# Fitting a helical minibinder to a class I methyltransferase

This site on a class I SAM-dependent methyltransferase mixes nonpolar side chains with charged ones. A binder must cover the greasy surface while compensating any charge that it shields from water. The candidate is a 76-residue minibinder that presents two helices.

Target sequence: MSEIAKRLNQCMKPNGELGKIVADDMNKSHFELTGWGLEKININPQDIILDIGCGGGRTVNRLASIAKEGEVFGIDYSMDCVKWSKDYNEELIKDGRVEIIHASVEKIPFEDNKFDVISAVETIYFWPDLLQNLKEVKRVLKPSGKLVIICEMYSSEKFKERNDECVSASNMKIYTPEELKDIVKVAGYSDIKIDLVEEKNWLCCIGEK

Starting binder: NDDDDDDDLREEILRIKREIREYFEQQYREYKQQMDDDDDDDDDAARRRYLNRQMYRLLRQVRYLEDLLDEELEAL

The predicted pose of the binder on its target:
């Protein structure tokens, strides 16, 4: 039996934790997706950055290592995610480099024109009102600041079966590249760029304030 | 011989794939029950968004594992 099969078999036993056994492999895949998207923008060492829907805090941690002299903020709607993200980034928080806040994209708890870069990784599917939420994101973005949206999924014929499964199983909303580009444009962003990895159903959308 | 060992490993991988899907389907049934029990007030809307996010995360895990196991099958 392969090592992977043995580990997964243990996960499926009573009291097993599915995510625990494959956490490193899934974290590696998520790391590659996020890296692919982040490499498309220039992040300066002094940048002030917001990660929307920060989850467990891995992207916040990564952004802090890139913007070595800046500050990175994370927000998440889920108090559990806020707690996990604070635990993961404990040292950076003590150093004043990171702050994690329980908040919704509907009302971002910061002043106008604060952030050089705003990231949203795997989160737009669940935003309550994408257009209005993008306008709220734009409010806190600096002039010439960049929003980077990174998705493991976009609406496509090649992945229709898997996409339809996700939509019906979780009531998520996914977009074609053109739909997303149009919504970001209507929200008032400029210089909008869409990049895809069609073989993986990956999408990165970049907009400028 | 090596062909018999590969057949045994193939059957074990297929069994694991089936069990992963059964686990997902069980979790999906529990999710559907919670969504059917909720009212339309604001507290229930926030809970529904949280549950949706959790189902998406679970489905991502299931599909990632299925893809890994499919790669193992192709290697046999």
């Amino acid at each position: 039996m392969s090592e992977i099969a043995k580990r997964l078999n243990q996960c499926m036993k009573p009291n097993g934790e599915l995510g625990k056994i494959v956490a490193d492999d899934m974290n590696k895949s998520h790391f590659e997706l996020t890296g692919w998207g982040l490499e498309k923008i220039n992040i300066n060492p002094q940048d002030i950055i917001l990660d929307i829907g920060c989850g467990g805090g891995r992207t916040v941690n990564r952004l802090a290592s890139i913007a070595k002299e800046g500050e990175v903020f994370g927000i998440d709607y889920s108090m559990d995610c806020v707690k996990w993200s604070k635990d993961y980034n404990e040292e950076l928080i003590k150093d004043g480099r990171v702050e994690i806040i329980h908040a919704s994209v509907e009302k971002i708890p910061f002043e106008d024109n604060k952030f050089d870069v705003i990231s949203a990784v795997e989160t737009i599917y669940f935003w309550p009102d994408l257009l209005q939420n993008l306008k709220e994101v734009k409010r806190v973005l600096k002039p010439s600041g960049k929003l980077v949206i990174i998705c493991e999924m976009y609406s496509s014929e090649k992945f229709k079966e898997r996409n339809d499964e996700c939509v019906s199983a979780s009531n998520m909303k996914i977009y074609t590249p053109e739909e997303l580009k149009d919504i970001v444009k209507v929200a008032g962003y400029s210089d909008i760029k869409i990049d895809l990895v069609e073989e993986k159903n990956w999408l990165c959308c970049i907009g400028e304030k | 011989n090596d062909d018999d060992d590969d057949d045994d490993l193939r059957e074990e991988i297929l069994r694991i794939k089936r069990e992963i899907r059964e686990y997902f389907e069980q979790q999906y049934r529990e999710y559907k029950q919670q969504m059917d029990d909720d009212d339309d007030d604001d507290d229930d809307a926030a809970r529904r968004r949280y549950l949706n996010r959790q189902m998406y995360r679970l489905l991502r895990q299931v599909r990632y594992l299925e893809d890994l196991l499919d790669e193992e099958l192709e290697a046999l």

Every structure here is predicted, and every binding outcome is inferred from those structures without measurement. Each round edits the running best, and its edits carry forward only if it comes out ahead. Target residues are identified as such, and all others belong to the binder.

## The second helix and its flanks

Round 1 makes R47->Q, at a second-helix arginine with no lasting target contact. The prediction comes out level. Glutamine finds no partner either, which probably explains the indifference.

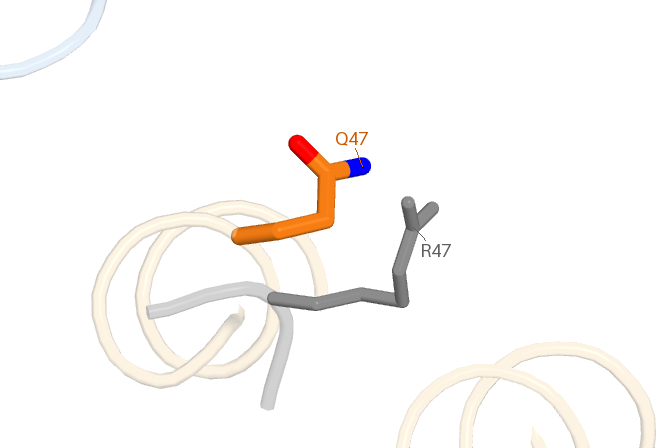
R47->Q, with the old side chain gray and the new one orange; target residues, blue in other close-ups, are too distant to appear. In every panel, a dashed line is a polar contact in that particular model; the discussion ignores those that don't recur across predictions.

Round 2 combines Y31->M/Y56->I/D67->E. Y31 grazes target A169, S170 and N171, and D67 pairs with target R162. Y56 hydrogen-bonds to target E122 amid target Y125, F126, C166 and M172. The variant comes out behind in the prediction and cannot be placed reliably. Losing the enclosed aromatic ring is a plausible cause, though no edit is isolated.

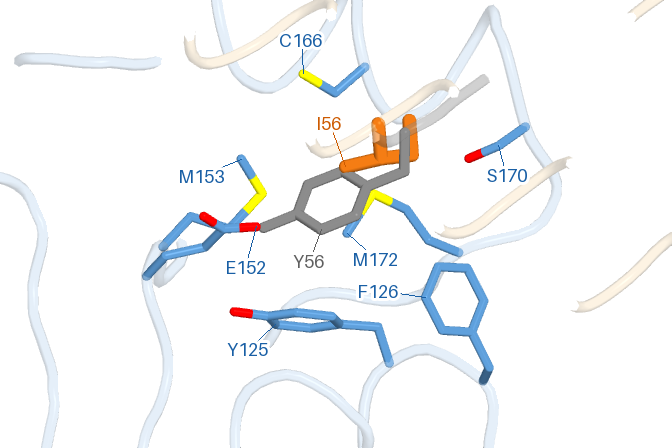
Y56->I among target Y125, F126, C166 and M172.

In round 3, A46->I enlarges a side chain that only brushes target Y77. The predicted standing is about the same. Isoleucine also just skims that ring, so its extra bulk apparently buries little.

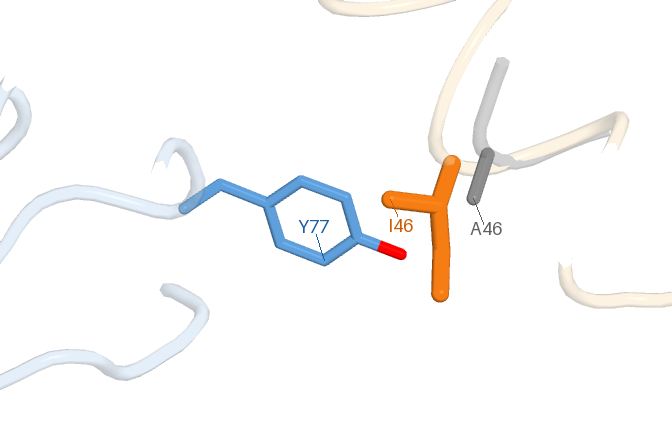
A46->I beside target Y77.

Round 4 tries R15->Q/R53->M/L65->R. R15 hydrogen-bonds to target N9, R53 pairs with target D76 and rests on target F126, and L65 meets target L8 and V22. The variant draws level in the prediction. Q15 loses the hydrogen bond, M53 keeps only target F126, and R65 shifts to target M12 as nearby packing rearranges. The lost contacts may be dispensable, or the effects may cancel.

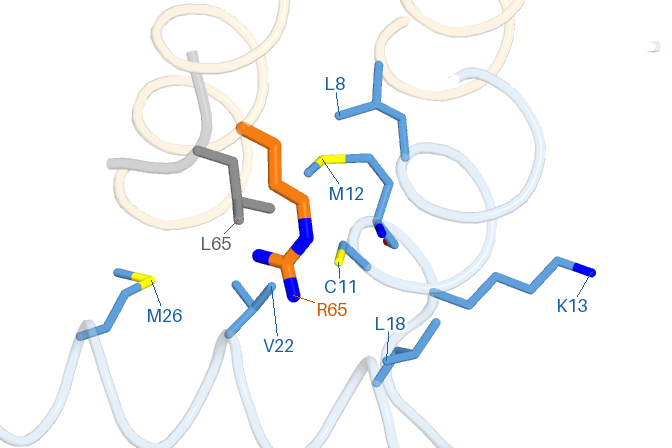
L65->R near target L8, M12, L18 and V22.

## Target M26 and the pocket at target F126

Round 5 introduces Q61->W, where glutamine lies against target M26. It comes out ahead in the prediction, and W61 joins the running best. The indole spreads across target L18, V22, D25 and M26, probably burying more of this largely nonpolar helix face than an amide can.

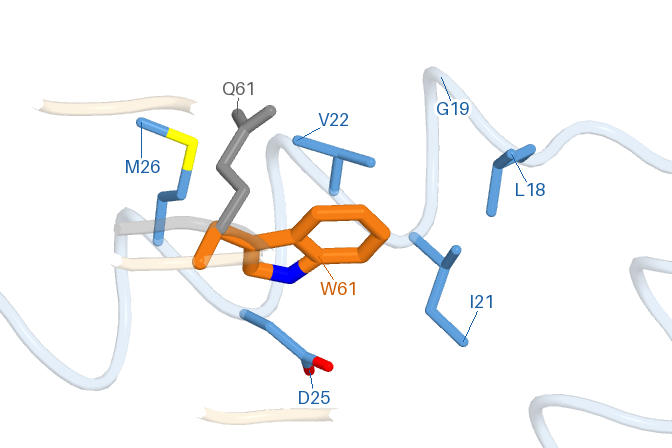
Q61->W with target L18, V22, D25 and M26.

Round 6 makes Y56->K alone. The tyrosine hydrogen-bonds to target E122 within a lining of target Y125, F126, M153, C166 and M172. The prediction puts this variant far behind, with no dependable binding arrangement. Although lysine could in principle pair with the glutamate, a flexible, charged chain likely substitutes poorly for a ring among aromatic and sulfur-bearing groups.

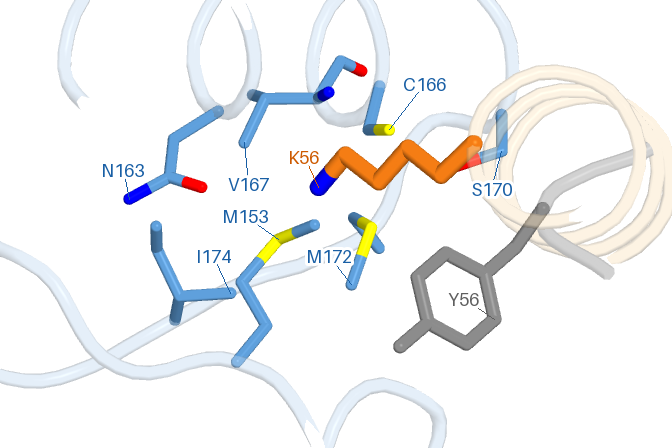
Y56->K laid onto the earlier design's pose, near target M153, C166 and M172.

## The edges of the interface

Round 7 applies E12->Q to a first-helix glutamate hydrogen-bonded to target N9. The edit comes out behind in the prediction. Q12 scarcely reaches that asparagine, and L69 loses contact with target L8. The neutral amide may be a weaker hydrogen-bond acceptor in this particular arrangement.

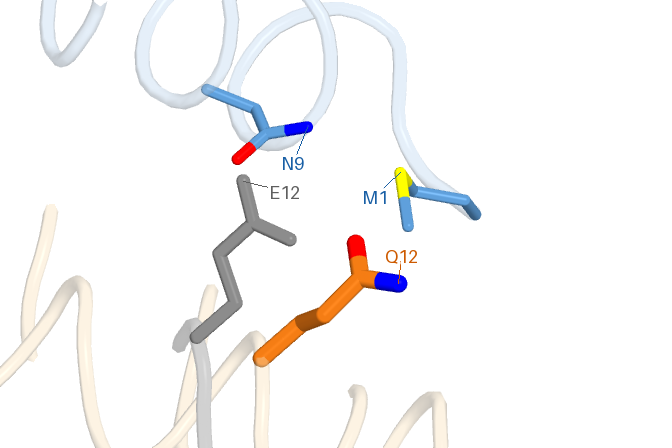
E12->Q with target M1 and N9.

In round 8, Y50->W replaces a ring seated on target S78, C81 and W84. This design falls behind in the prediction. W50 only grazes target Y77, S78 and D80, although R60 gains contact with target M26. The larger ring seems unable to use the tyrosine's seat.

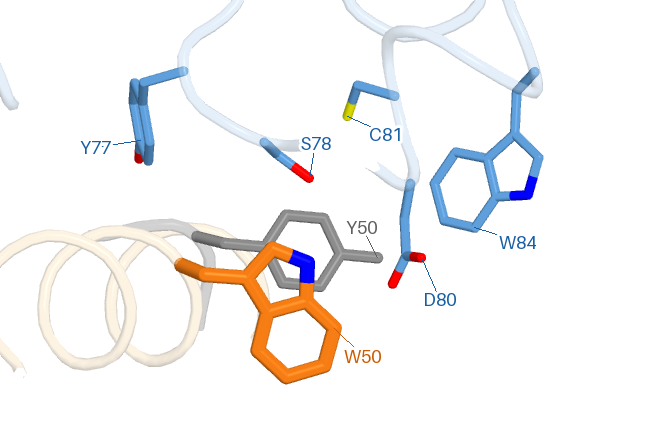
Y50->W beside target Y77, S78, D80, C81 and W84.

Round 9 makes Y64->T, at a tyrosine with no persistent contact in the running best. The variant comes out ahead in the prediction, so T64 is kept. Threonine settles against target V22, D25 and M26. Meanwhile L65 reaches target L18, Y28 hydrogen-bonds to the backbone of target S168, and Y56 to target E152. A smaller residue one turn from W61 may let the helix seat more closely.

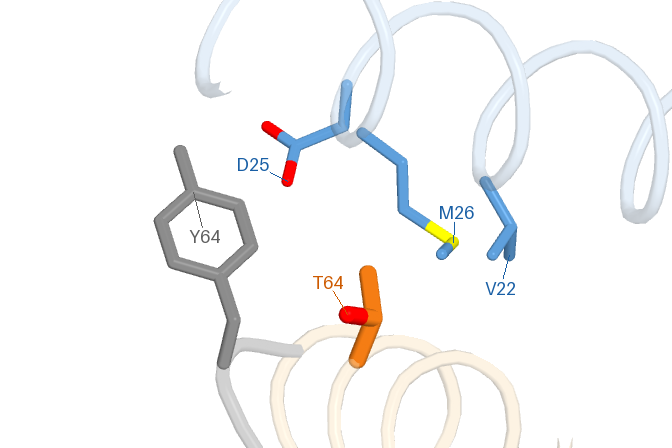
Y64->T facing target V22, D25 and M26.

## The pocket and the helix bearing target R162

Round 10 brings R15->I/M55->I/Y56->W. R15 now lacks a regular partner, M55 touches target S170, and Y56 fills its pocket, hydrogen-bonding to target E122 and E152. Neither design leads in the prediction. I15 stays unengaged, I55 adds target A169, and W56 retains the pocket packing without the hydrogen bonds. Together with the isoleucine and lysine variants, this suggests that aromatic bulk matters more than the hydroxyl, though the accompanying edits could mask a cost.

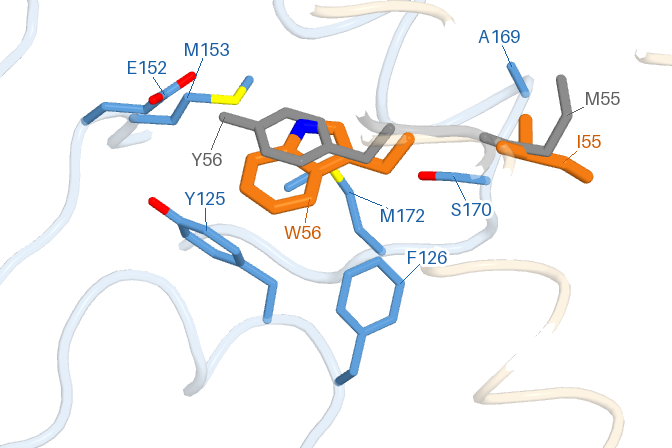
Y56->W and M55->I with target Y125, F126, A169, S170 and M172.

Round 11 makes R63->P. The arginine forms salt bridges with target E161 and E165 and lies along target R162. The result is far behind in the prediction, and no trustworthy complex emerges. Proline lacks a backbone amide hydrogen, so it probably disrupts the main binding helix as well as removing those contacts.

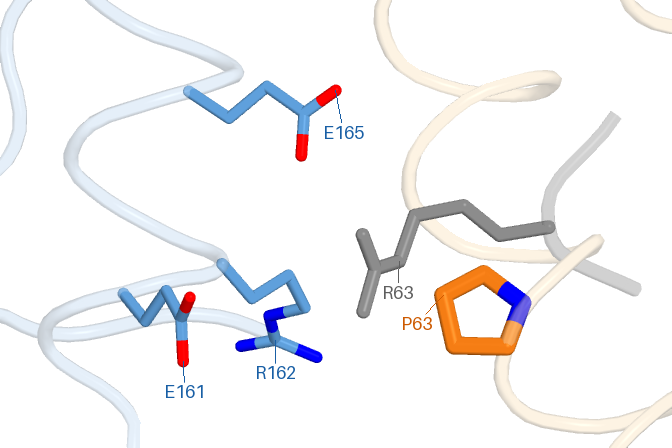
R63->P near target E161, R162 and E165.

Round 12 tests L9->I/R63->F/L68->I. L9 has no stable contact, R63 holds the same salt bridges, and L68 touches target V22. The combination comes out ahead in the prediction, and all three edits carry forward. I9 remains free and I68 keeps its partner, while F63 lies across target R162, E165 and C166. D67 regains its salt bridge to target R162, and Y23 its packing against target M12. The new ring may suit the hydrocarbon stems of the charged target residues, but this round cannot apportion credit.

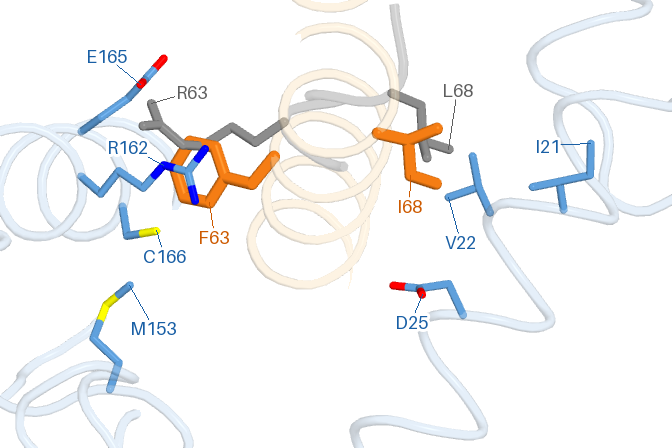
R63->F and L68->I with target V22, R162, E165 and C166.

## Contacts around the core

Round 13 reverses a charge with E12->R, at a glutamate that by now has no regular partner. The prediction shows a tie. R12 is likewise unengaged, suggesting that this position's earlier sensitivity depends on a contact the running best no longer makes.

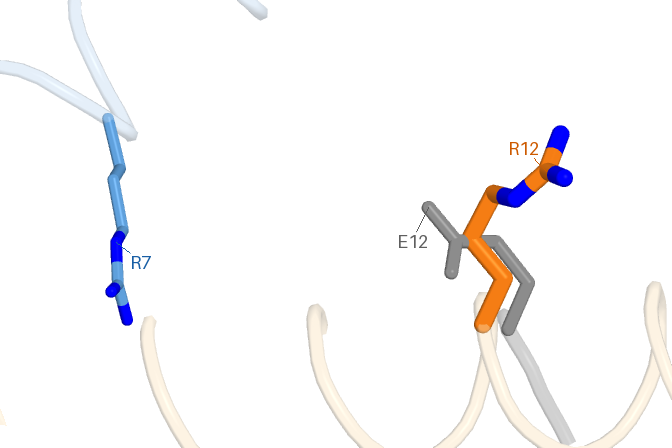
E12->R near target R7.

Round 14 groups E12->R/Y28->K/R53->V. E12 is free, Y28 rests on target A169, and R53 engages target D76 and F126. The variant comes out level in the prediction. R12 now hydrogen-bonds to target N9, while K28 and V53 preserve the packing against target A169 and F126. The salt bridge is lost, and might be either unimportant or offset by the new bonds.

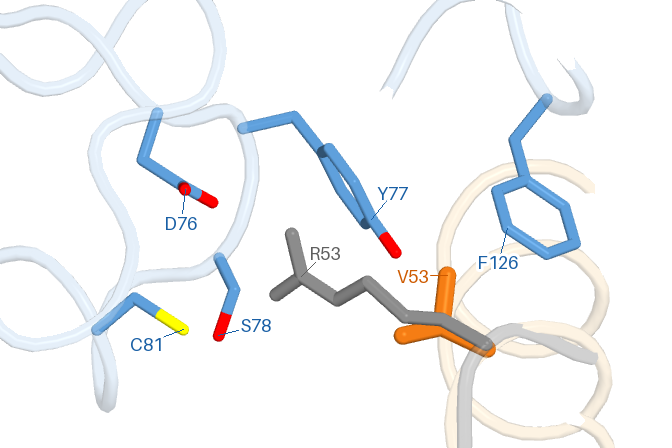
R53->V with target D76, Y77 and F126.

In round 15, F63->Q exchanges the ring covering target R162, E165 and C166 for an amide. It comes out behind in the prediction. Q63 hydrogen-bonds to target E165 and the backbone of target R162, but leaves target C166, and D67 loses its salt bridge. This single edit suggests that nonpolar coverage is worth more here than hydrogen bonds, for which water competes.

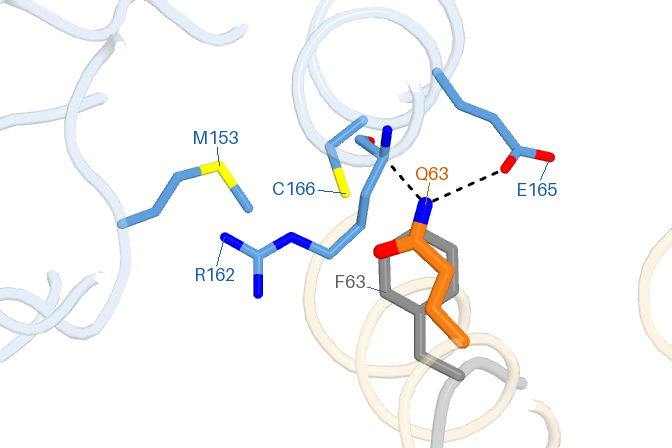
F63->Q beside target M153, R162, E165 and C166.

Round 16 isolates Y28->K, where tyrosine leans on target A169. The predicted outcome is essentially unchanged. Lysine touches the same alanine, so its methylene chain apparently suffices.

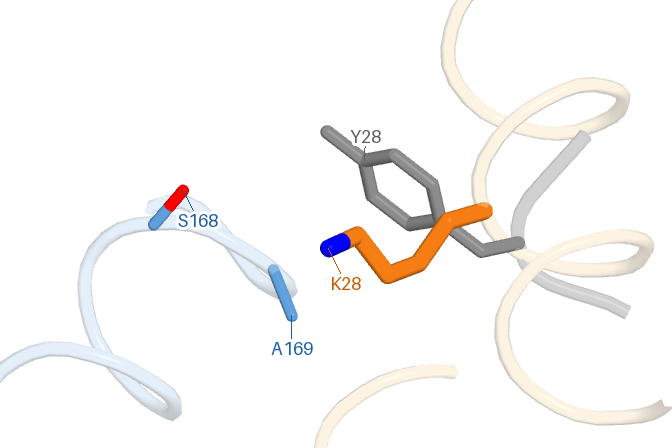
Y28->K beside target S168 and A169.

Round 17 takes R53->V alone, replacing the arginine that pairs with target D76 and lies on target F126. The two designs come out even in the prediction. Valine keeps the contact with that ring, while the salt bridge and Y50's contact with target S78 disappear. As the methionine variant also suggests, this charge pair seems to add little.

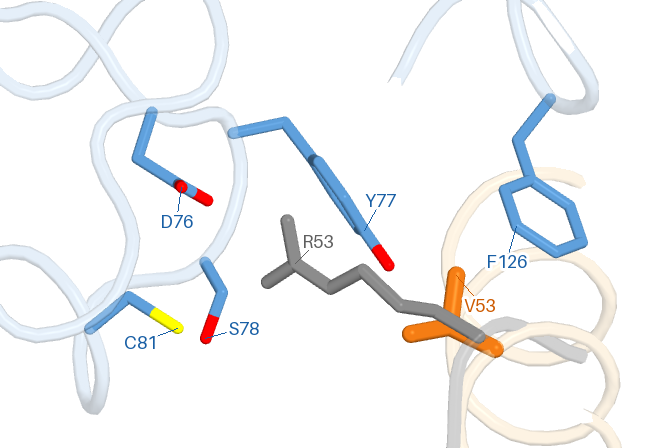
R53->V among target D76, S78 and F126.

## What this target wants

The overall best is the round 12 design, which carries L9->I/Q61->W/R63->F/Y64->T/L68->I. It comes out far ahead of the start in the prediction, with a confidently modelled interface.

Final binder: NDDDDDDDIREEILRIKREIREYFEQQYREYKQQMDDDDDDDDDAARRRYLNRQMYRLLRWVFTLEDILDEELEAL

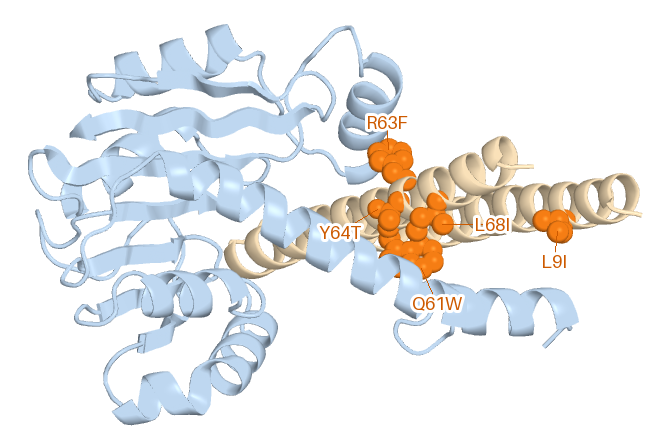
The whole final complex, with the target pale blue, the binder pale orange and the side chains that differ from the start as orange spheres.

The predictions favor an interface carried by the binder's second helix. Position 56 wants an aromatic ring in the pocket formed by target Y125, F126, C166 and M172, with tyrosine retained and tryptophan apparently tolerated. Position 61 favors a broad indole against target V22 and M26, accompanied by a compact threonine at 64. At 63, phenylalanine suits target R162, E165 and C166 better than glutamine does.

Binder positions 28, 46, 47 and 53 tolerate the substitutions tried, while position 12 depends on context. The predictions argue against lysine and probably isoleucine at 56, tryptophan at 50, and proline within the helix at 63. Overall, they favor nonpolar side chains sized to the local surface more consistently than they favor added hydrogen bonds or salt bridges.